The target is the outer membrane lipoprotein carrier protein LolA from Bradymonadales.

Target sequence: MVSRRTKVTSIRRALAMLALGGVAVLGAPMESQAQDPAATAEAQAPANMSAEDVARRVQRFYQETGDFQAAFAQTYTDIAAGESKRSRGRVYFKKPGKMRWDYYSATDATRRERVLVSDGAAFWIYEFEFQQVFKQCLADSQLPTSLRFLMGQGDLLEEFTAELSERSTAQAPELKLTPREPTPHYRELRFRVDPQTFQVTRTTVYDPYGNTNEIVFQNTRVNRNLPDSGFEFEAPQGARLLNAQQECE

Starting nanobody, numbered sequentially along the chain: QVQLVESGGGLVQAGGSLRLSCAASGRTLSRGVVGWFRQAPGKERDIVAAIDLIFGSTYYADSVKGRFTISRDNAKNTVYLQMNSLKPEDTAVYYCNANSLDVSDSDGDESWGQGTQVTVSS

Structure prediction before any mutation:
Amino acid sequence: MVSRRTKVTSIRRALAMLALGGVAVLGAPMESQAQDPAATAEAQAPANMSAEDVARRVQRFYQETGDFQAAFAQTYTDIAAGESKRSRGRVYFKKPGKMRWDYYSATDATRRERVLVSDGAAFWIYEFEFQQVFKQCLADSQLPTSLRFLMGQGDLLEEFTAELSERSTAQAPELKLTPREPTPHYRELRFRVDPQTFQVTRTTVYDPYGNTNEIVFQNTRVNRNLPDSGFEFEAPQGARLLNAQQECE
Amino acid sequence: QVQLVESGGGLVQAGGSLRLSCAASGRTLSRGVVGWFRQAPGKERDIVAAIDLIFGSTYYADSVKGRFTISRDNAKNTVYLQMNSLKPEDTAVYYCNANSLDVSDSDGDESWGQGTQVTVSS
């Protein structure tokens, strides 16, 4: 009987999957209809908006959002291994800097397999299978830039050049975001956008090797005054703490 | 340790409604997930619905979506399952489960109630 996973490998994979920022497709190819092959048409957005216009509306939506929650579905695709991993759960954000991701067990939505929590200063990842906690200061975390924008921080057009993606339509606008300063962590982000509210309904992160991390958000609710207690983390008794000595401001 | 007691089961005609209650004692339900499960004779116990006790987010099995509603009343320390448009296939013993692995409950214990029978006649 052989365990093929080390605790270090599991934490690094969890950080990379979330740090690249995202949630899987629920297997519904409903957006593929906007890519009719007969329409080798130019990328479009509502009311002939430019990519910059779309990006500014997206930025405004999150700047005006005090908290939000959604179901998510995530697909991480590792090109070299030829494998995809699907995950699902719920995500919660609250200003300033609070977040929670509950990853459900594949077979039982009442059980979690992983929880990621920030209280605004510290950031924890708990892996239930290994009873293992990793702690990091939020300021030092490698969380992807897309999470900052979902929390209403930063400026998309300062950090990225924005284009409409080749799949963008007026009914399903999609931004292609290329970082102005190169980074080894990803080469582009894509945001699928709700054409009426300009909230992000899908993020896709492309790393330099062609791996992808796609997150689809569903049933988003905003400004529900989420309780602060939901963003507190207490390690279960018996959990092994990694990197726990770091104080955070 | 939390103790769970289900109530509200019974015999009902197809198309009818029942509301199940899962009352907690010994400790206040404050964090984690409460789920309803069911077990028909000769079958495995299956998840029906669940609710997150902090954020109120819910889960439903496909077989009950649109017919069943899970909810909670923190003042009464109780979780409810409102079951509408009942079908004979819903006949089972219904169990409440509290799973608190990521809360301050010691040892992260899972708790089950004793169950309540629901019988739907055709």

All structures and binding effects described here are model predictions, and none should be taken as an experimental result.

E110A trims an acidic side chain in the binder's CDR3 to a methyl group. The starting design, which is the baseline, has no reliably placed complex, so E110 has no known partner. How should this design rank against the baseline in predicted binding?

Below it. The binder's position stays uncertain, so no contact explains the drop, and E110 is kept.

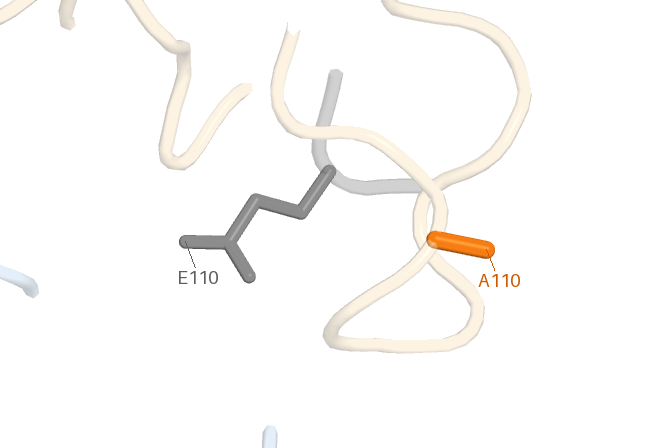
E110A, with no target residue close enough to draw; close-ups show the old side chain in gray, the new one in orange and target residues in blue. Dashes in these pictures mark polar contacts in a single prediction; the text counts only contacts that most of the models share.

V33Q puts a longer, polar side chain in CDR1, where the valine's contacts are likewise unknown. Is predicted binding lower or higher?

Lower. The model still cannot settle on a complex. A small hydrophobic residue may suit this position better, but that is only a guess.

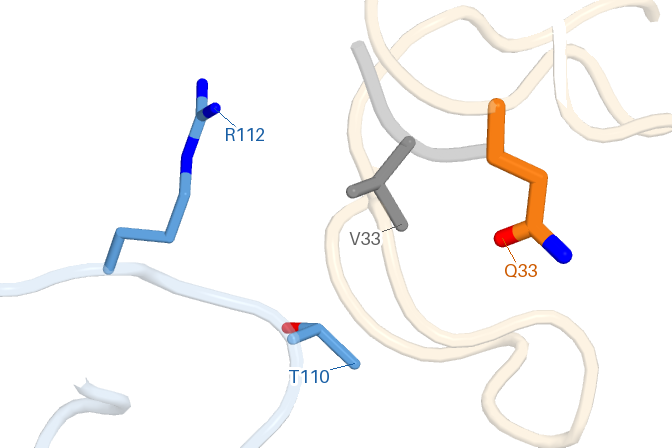
V33Q, with target residues T110 and R112.

N97S shortens a polar residue at the base of CDR3 that has no established contacts. Does it make the modelled association less stable?

Yes. Serine brings no dependable docking arrangement, the cause of the loss is unclear, and asparagine stays.

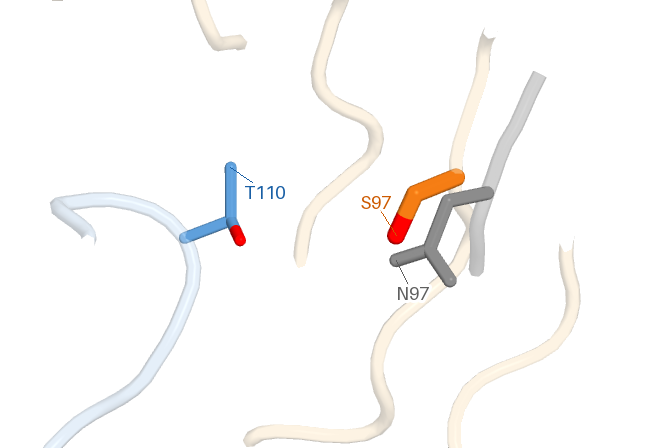
N97S, with target residue T110.

A50Y swaps a small CDR2 residue, also without known partners, for a large aromatic one. What is the verdict?

It is predicted to be detrimental. Tyrosine needs much more room than alanine, though with neither complex well defined, crowding cannot be shown.

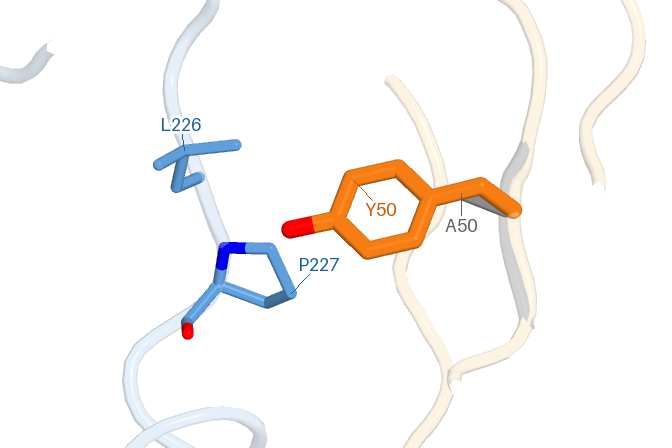
A50Y, with target residues L226 and P227.

N99G removes a CDR3 side chain whose contacts are undetermined and gives the backbone more freedom. What does this do to complex formation?

Complex formation is predicted to be disfavoured. The binding mode remains unresolved. A looser loop or the missing side chain could be responsible, and the baseline is still the starting design.

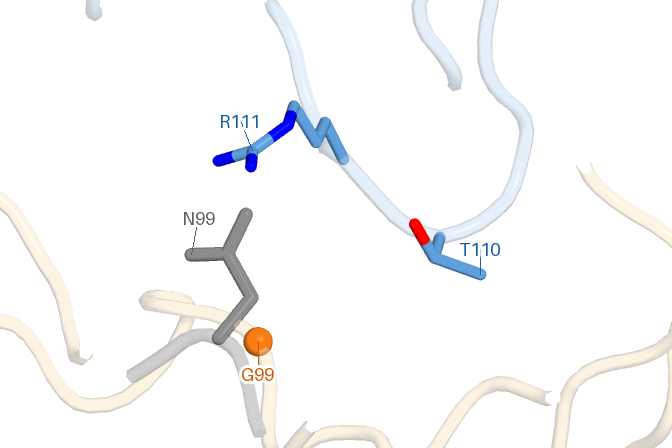
N99G, with target residues T110 and R111.

N99R gives that same unplaced asparagine a long, positively charged replacement. Is the target expected to be bound less tightly?

No, more tightly, and the binder now takes up a well-defined position. R99 lies against R111 in a target loop. Both are positive, but arginines can stack their flat guanidinium groups and touch along their aliphatic stems, which may outweigh the repulsion. N99R joins the baseline.

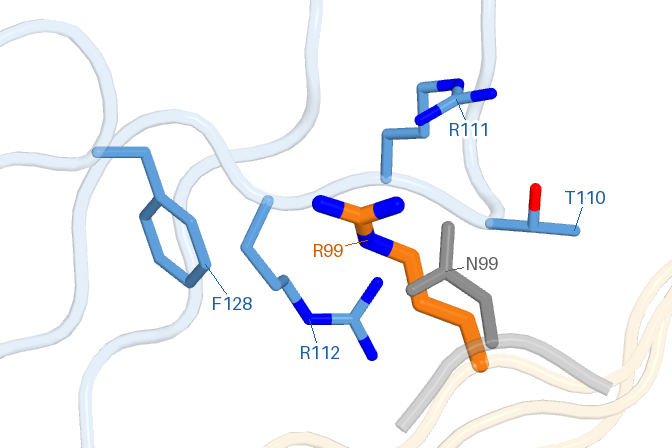
N99R, with target residues T110, R111, R112 and F128.

I54F enlarges a CDR2 residue that only grazes the target's P227, S229 and G230. Where does this design rank in predicted binding?

Below the baseline, and the binder's placement becomes uncertain again. The rigid ring may fit poorly against this shallow stretch of small residues, so isoleucine stays.

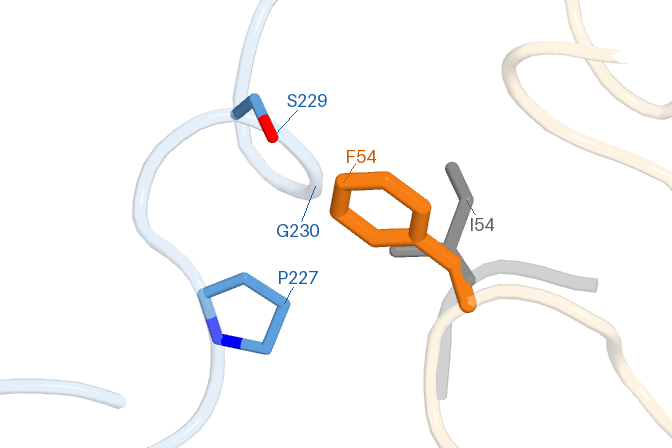
I54F, with target residues P227, S229 and G230.

R99E reverses the charge of the binder residue resting on the target's R111. Does predicted binding go down or up?

Far down, and the defined complex is lost. Charge pairing alone would favor glutamate beside R111. Yet arginine does better than glutamate, asparagine and glycine, which suggests that its reach and stacking surface matter more than attraction to that one neighbour.

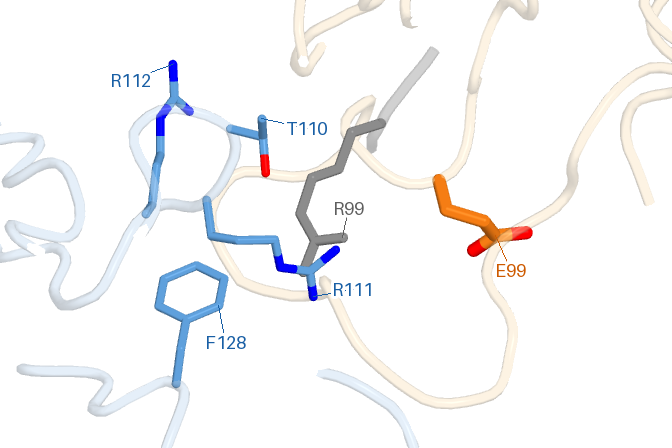
R99E, with target residues T110, R111, R112 and F128.

L101I moves the branch point of a CDR3 side chain that leans on the target's R112. Is the modelled association less stable?

No, stability is about the same. Isoleucine also meets R112, so either hydrophobic shape seems adequate. Elsewhere, binder F37 and I47 lose touch with target D108 and A109, and binder S57 loses its hydrogen bond to target Q69, at no evident net cost. The baseline keeps leucine.

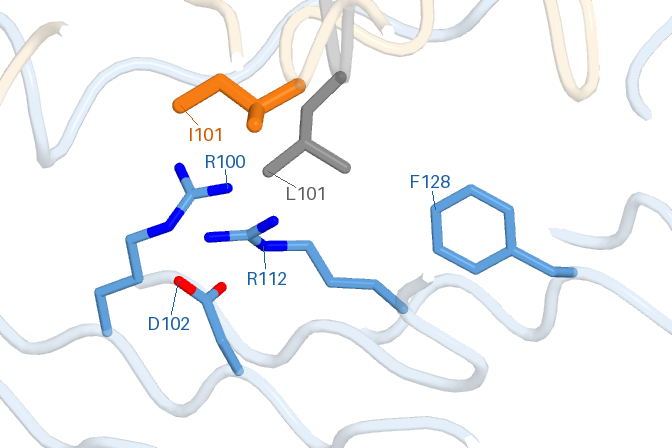
L101I, with target residues R100, D102, R112 and F128.

S57Q lengthens a CDR2 serine that hydrogen-bonds to Q69, R90 and Y92 on the target's strands and sits against R90. What is the verdict here?

Strongly detrimental in the prediction, with no reliable complex left. Glutamine can form hydrogen bonds too, but its polar group lies farther from the backbone and probably overshoots a site that fits serine closely.

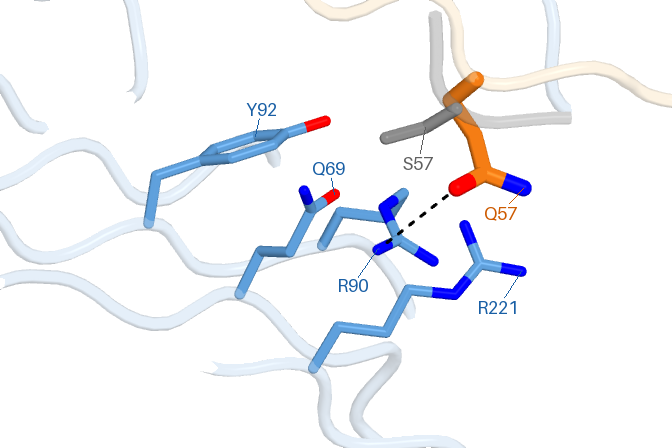
S57Q, with target residues Q69, R90, Y92 and R221.

D52K puts a positive charge in CDR2 in place of an aspartate lying near the target's similarly negative D102. How does complex formation respond?

It is predicted to be strongly disfavoured, and the model can no longer place the binder with confidence. Although lysine removes an apparent repulsion, target R90 and R112 are also nearby. The site as a whole may prefer a short acid to a long base, so D52 stays.

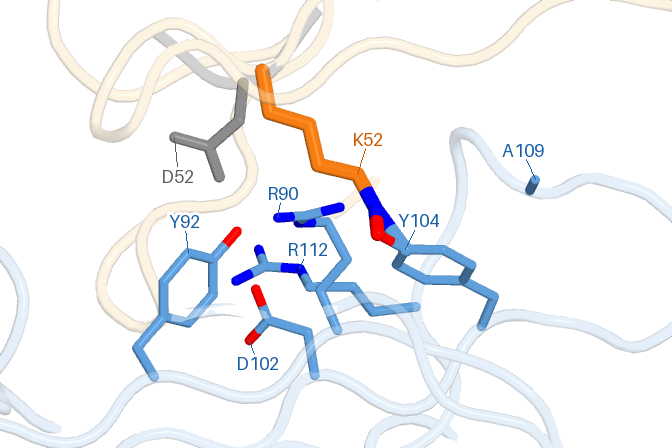
D52K, with target residues R90, Y92, D102, Y104, A109 and R112.

D105Q neutralizes a CDR3 residue that has no consistent contact with the target. Will the modelled grip on the target loosen?

No, it is about equally tight. Glutamine finds no lasting partner either, as might be expected of a position facing solvent. The baseline still carries only N99R.

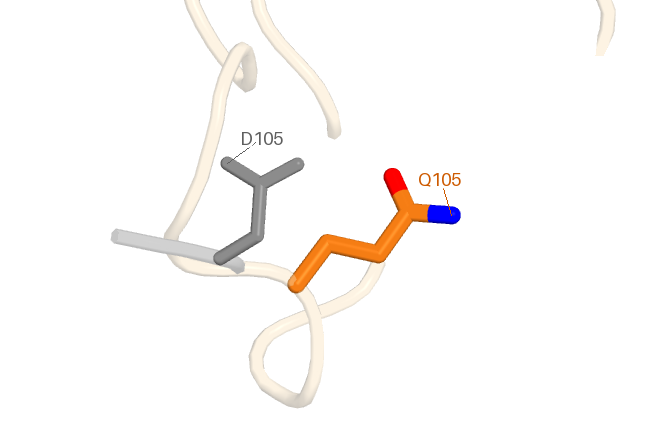
D105Q, with no target residue close enough to draw.

V103P places a backbone-constraining ring in CDR3, where valine makes no persistent contact with the target. How does this design rank in predicted binding?

Far above the baseline. P103 nestles among the target's Y126, F128, F233 and P236. Proline stacks well on aromatic rings, and it may also hold the loop in a shape that reaches them.

Other contacts shift too. Binder I54 settles onto target P227, and binder R99 gains a salt bridge with target D108 and a hydrogen bond to target T110, while the bond from binder S57 to target Q69 is lost. The baseline becomes N99R+V103P.

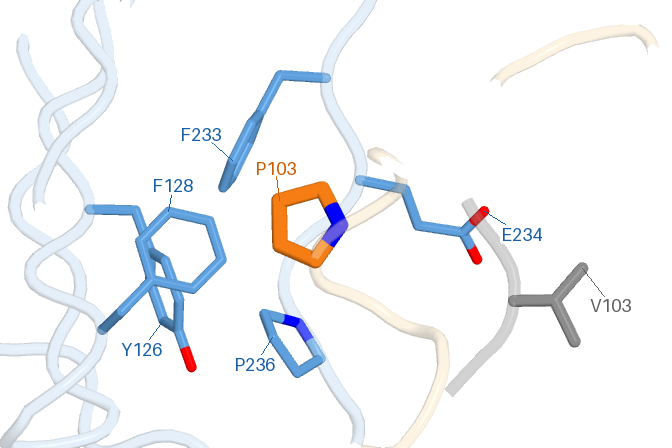
V103P, with target residues Y126, F128, F233, E234 and P236.

T58P introduces proline in CDR2, at a threonine that just brushes the target's R90. Is predicted binding lower or higher?

Higher. Proline touches R90 just as lightly, but the neighbouring binder S57 regains its hydrogen bond to target Q69. The benefit is probably indirect, with a stiffer backbone positioning the serine. T58P is carried forward.

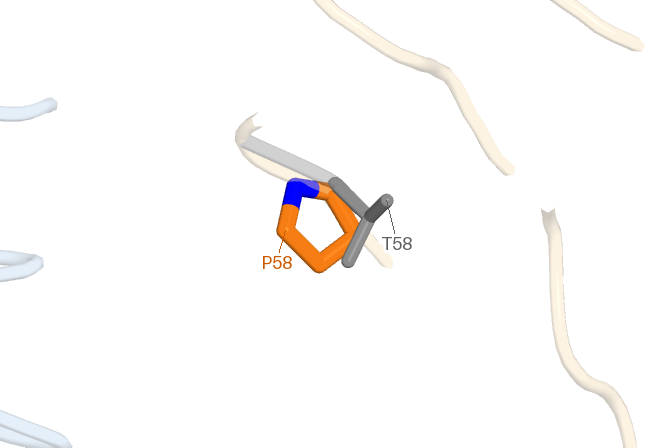
T58P, with no target residue close enough to draw.

G32Y adds an aromatic side chain in CDR1, at a glycine with no regular target contact. Does it destabilize the modelled association?

No, the association becomes more stable. Y32 makes no sustained contact itself, but binder D52 now forms a salt bridge with target R112, and binder S104 meets target E234. Tyrosine may support the surrounding loops or limit the flexibility that glycine allowed. The edit is kept.

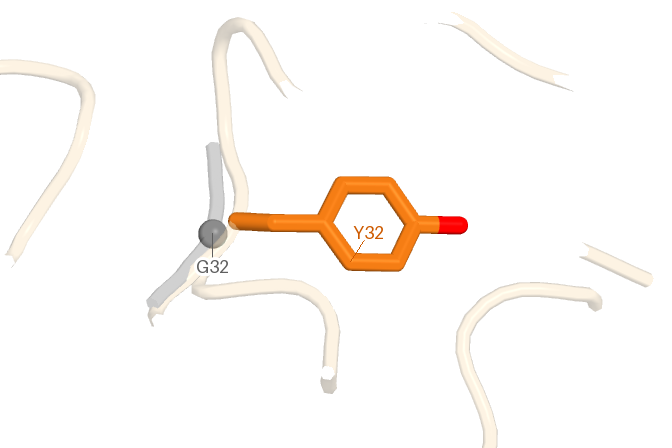
G32Y, with no target residue close enough to draw.

The best design overall is G32Y+T58P+N99R+V103P, which has a confidently modelled interface and ranks far above the start in predicted binding.

Its sequence: QVQLVESGGGLVQAGGSLRLSCAASGRTLSRYVVGWFRQAPGKERDIVAAIDLIFGSPYYADSVKGRFTISRDNAKNTVYLQMNSLKPEDTAVYYCNARSLDPSDSDGDESWGQGTQVTVSS

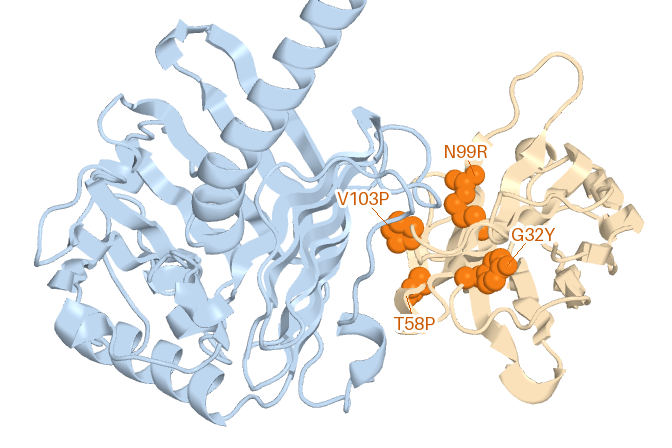
The whole final complex, with the target in pale blue, the binder in pale orange and the side chains that differ from the start as orange spheres.

What, then, does this target want from a binder?

In CDR3, the predictions favor proline at 103 against the target's Y126, F128, F233 and P236, and arginine at 99 alongside target R111. Leucine or isoleucine serves at 101. In CDR2, they favor a small hydrogen-bonding serine at 57 for target Q69, R90 and Y92, and aspartate at 52 for target R112. Proline at 58 and tyrosine at 32 appear to help by shaping the binder.

Binder F55, never edited, adds broad aromatic contact with target Y92, R100, L226, P227, G230 and F231, while binder R31 hydrogen-bonds to the backbone of target S229. The binder's V33, F37, I47 and Y59 supply largely hydrophobic cover for the target loop from D108 to T110.

The predictions argue against greater bulk at binder positions 54 and 57, and against reversing the charges at 52 and 99 merely because a like charge sits nearby. With less structural evidence, they also disfavor V33Q, A50Y, N97S and E110A.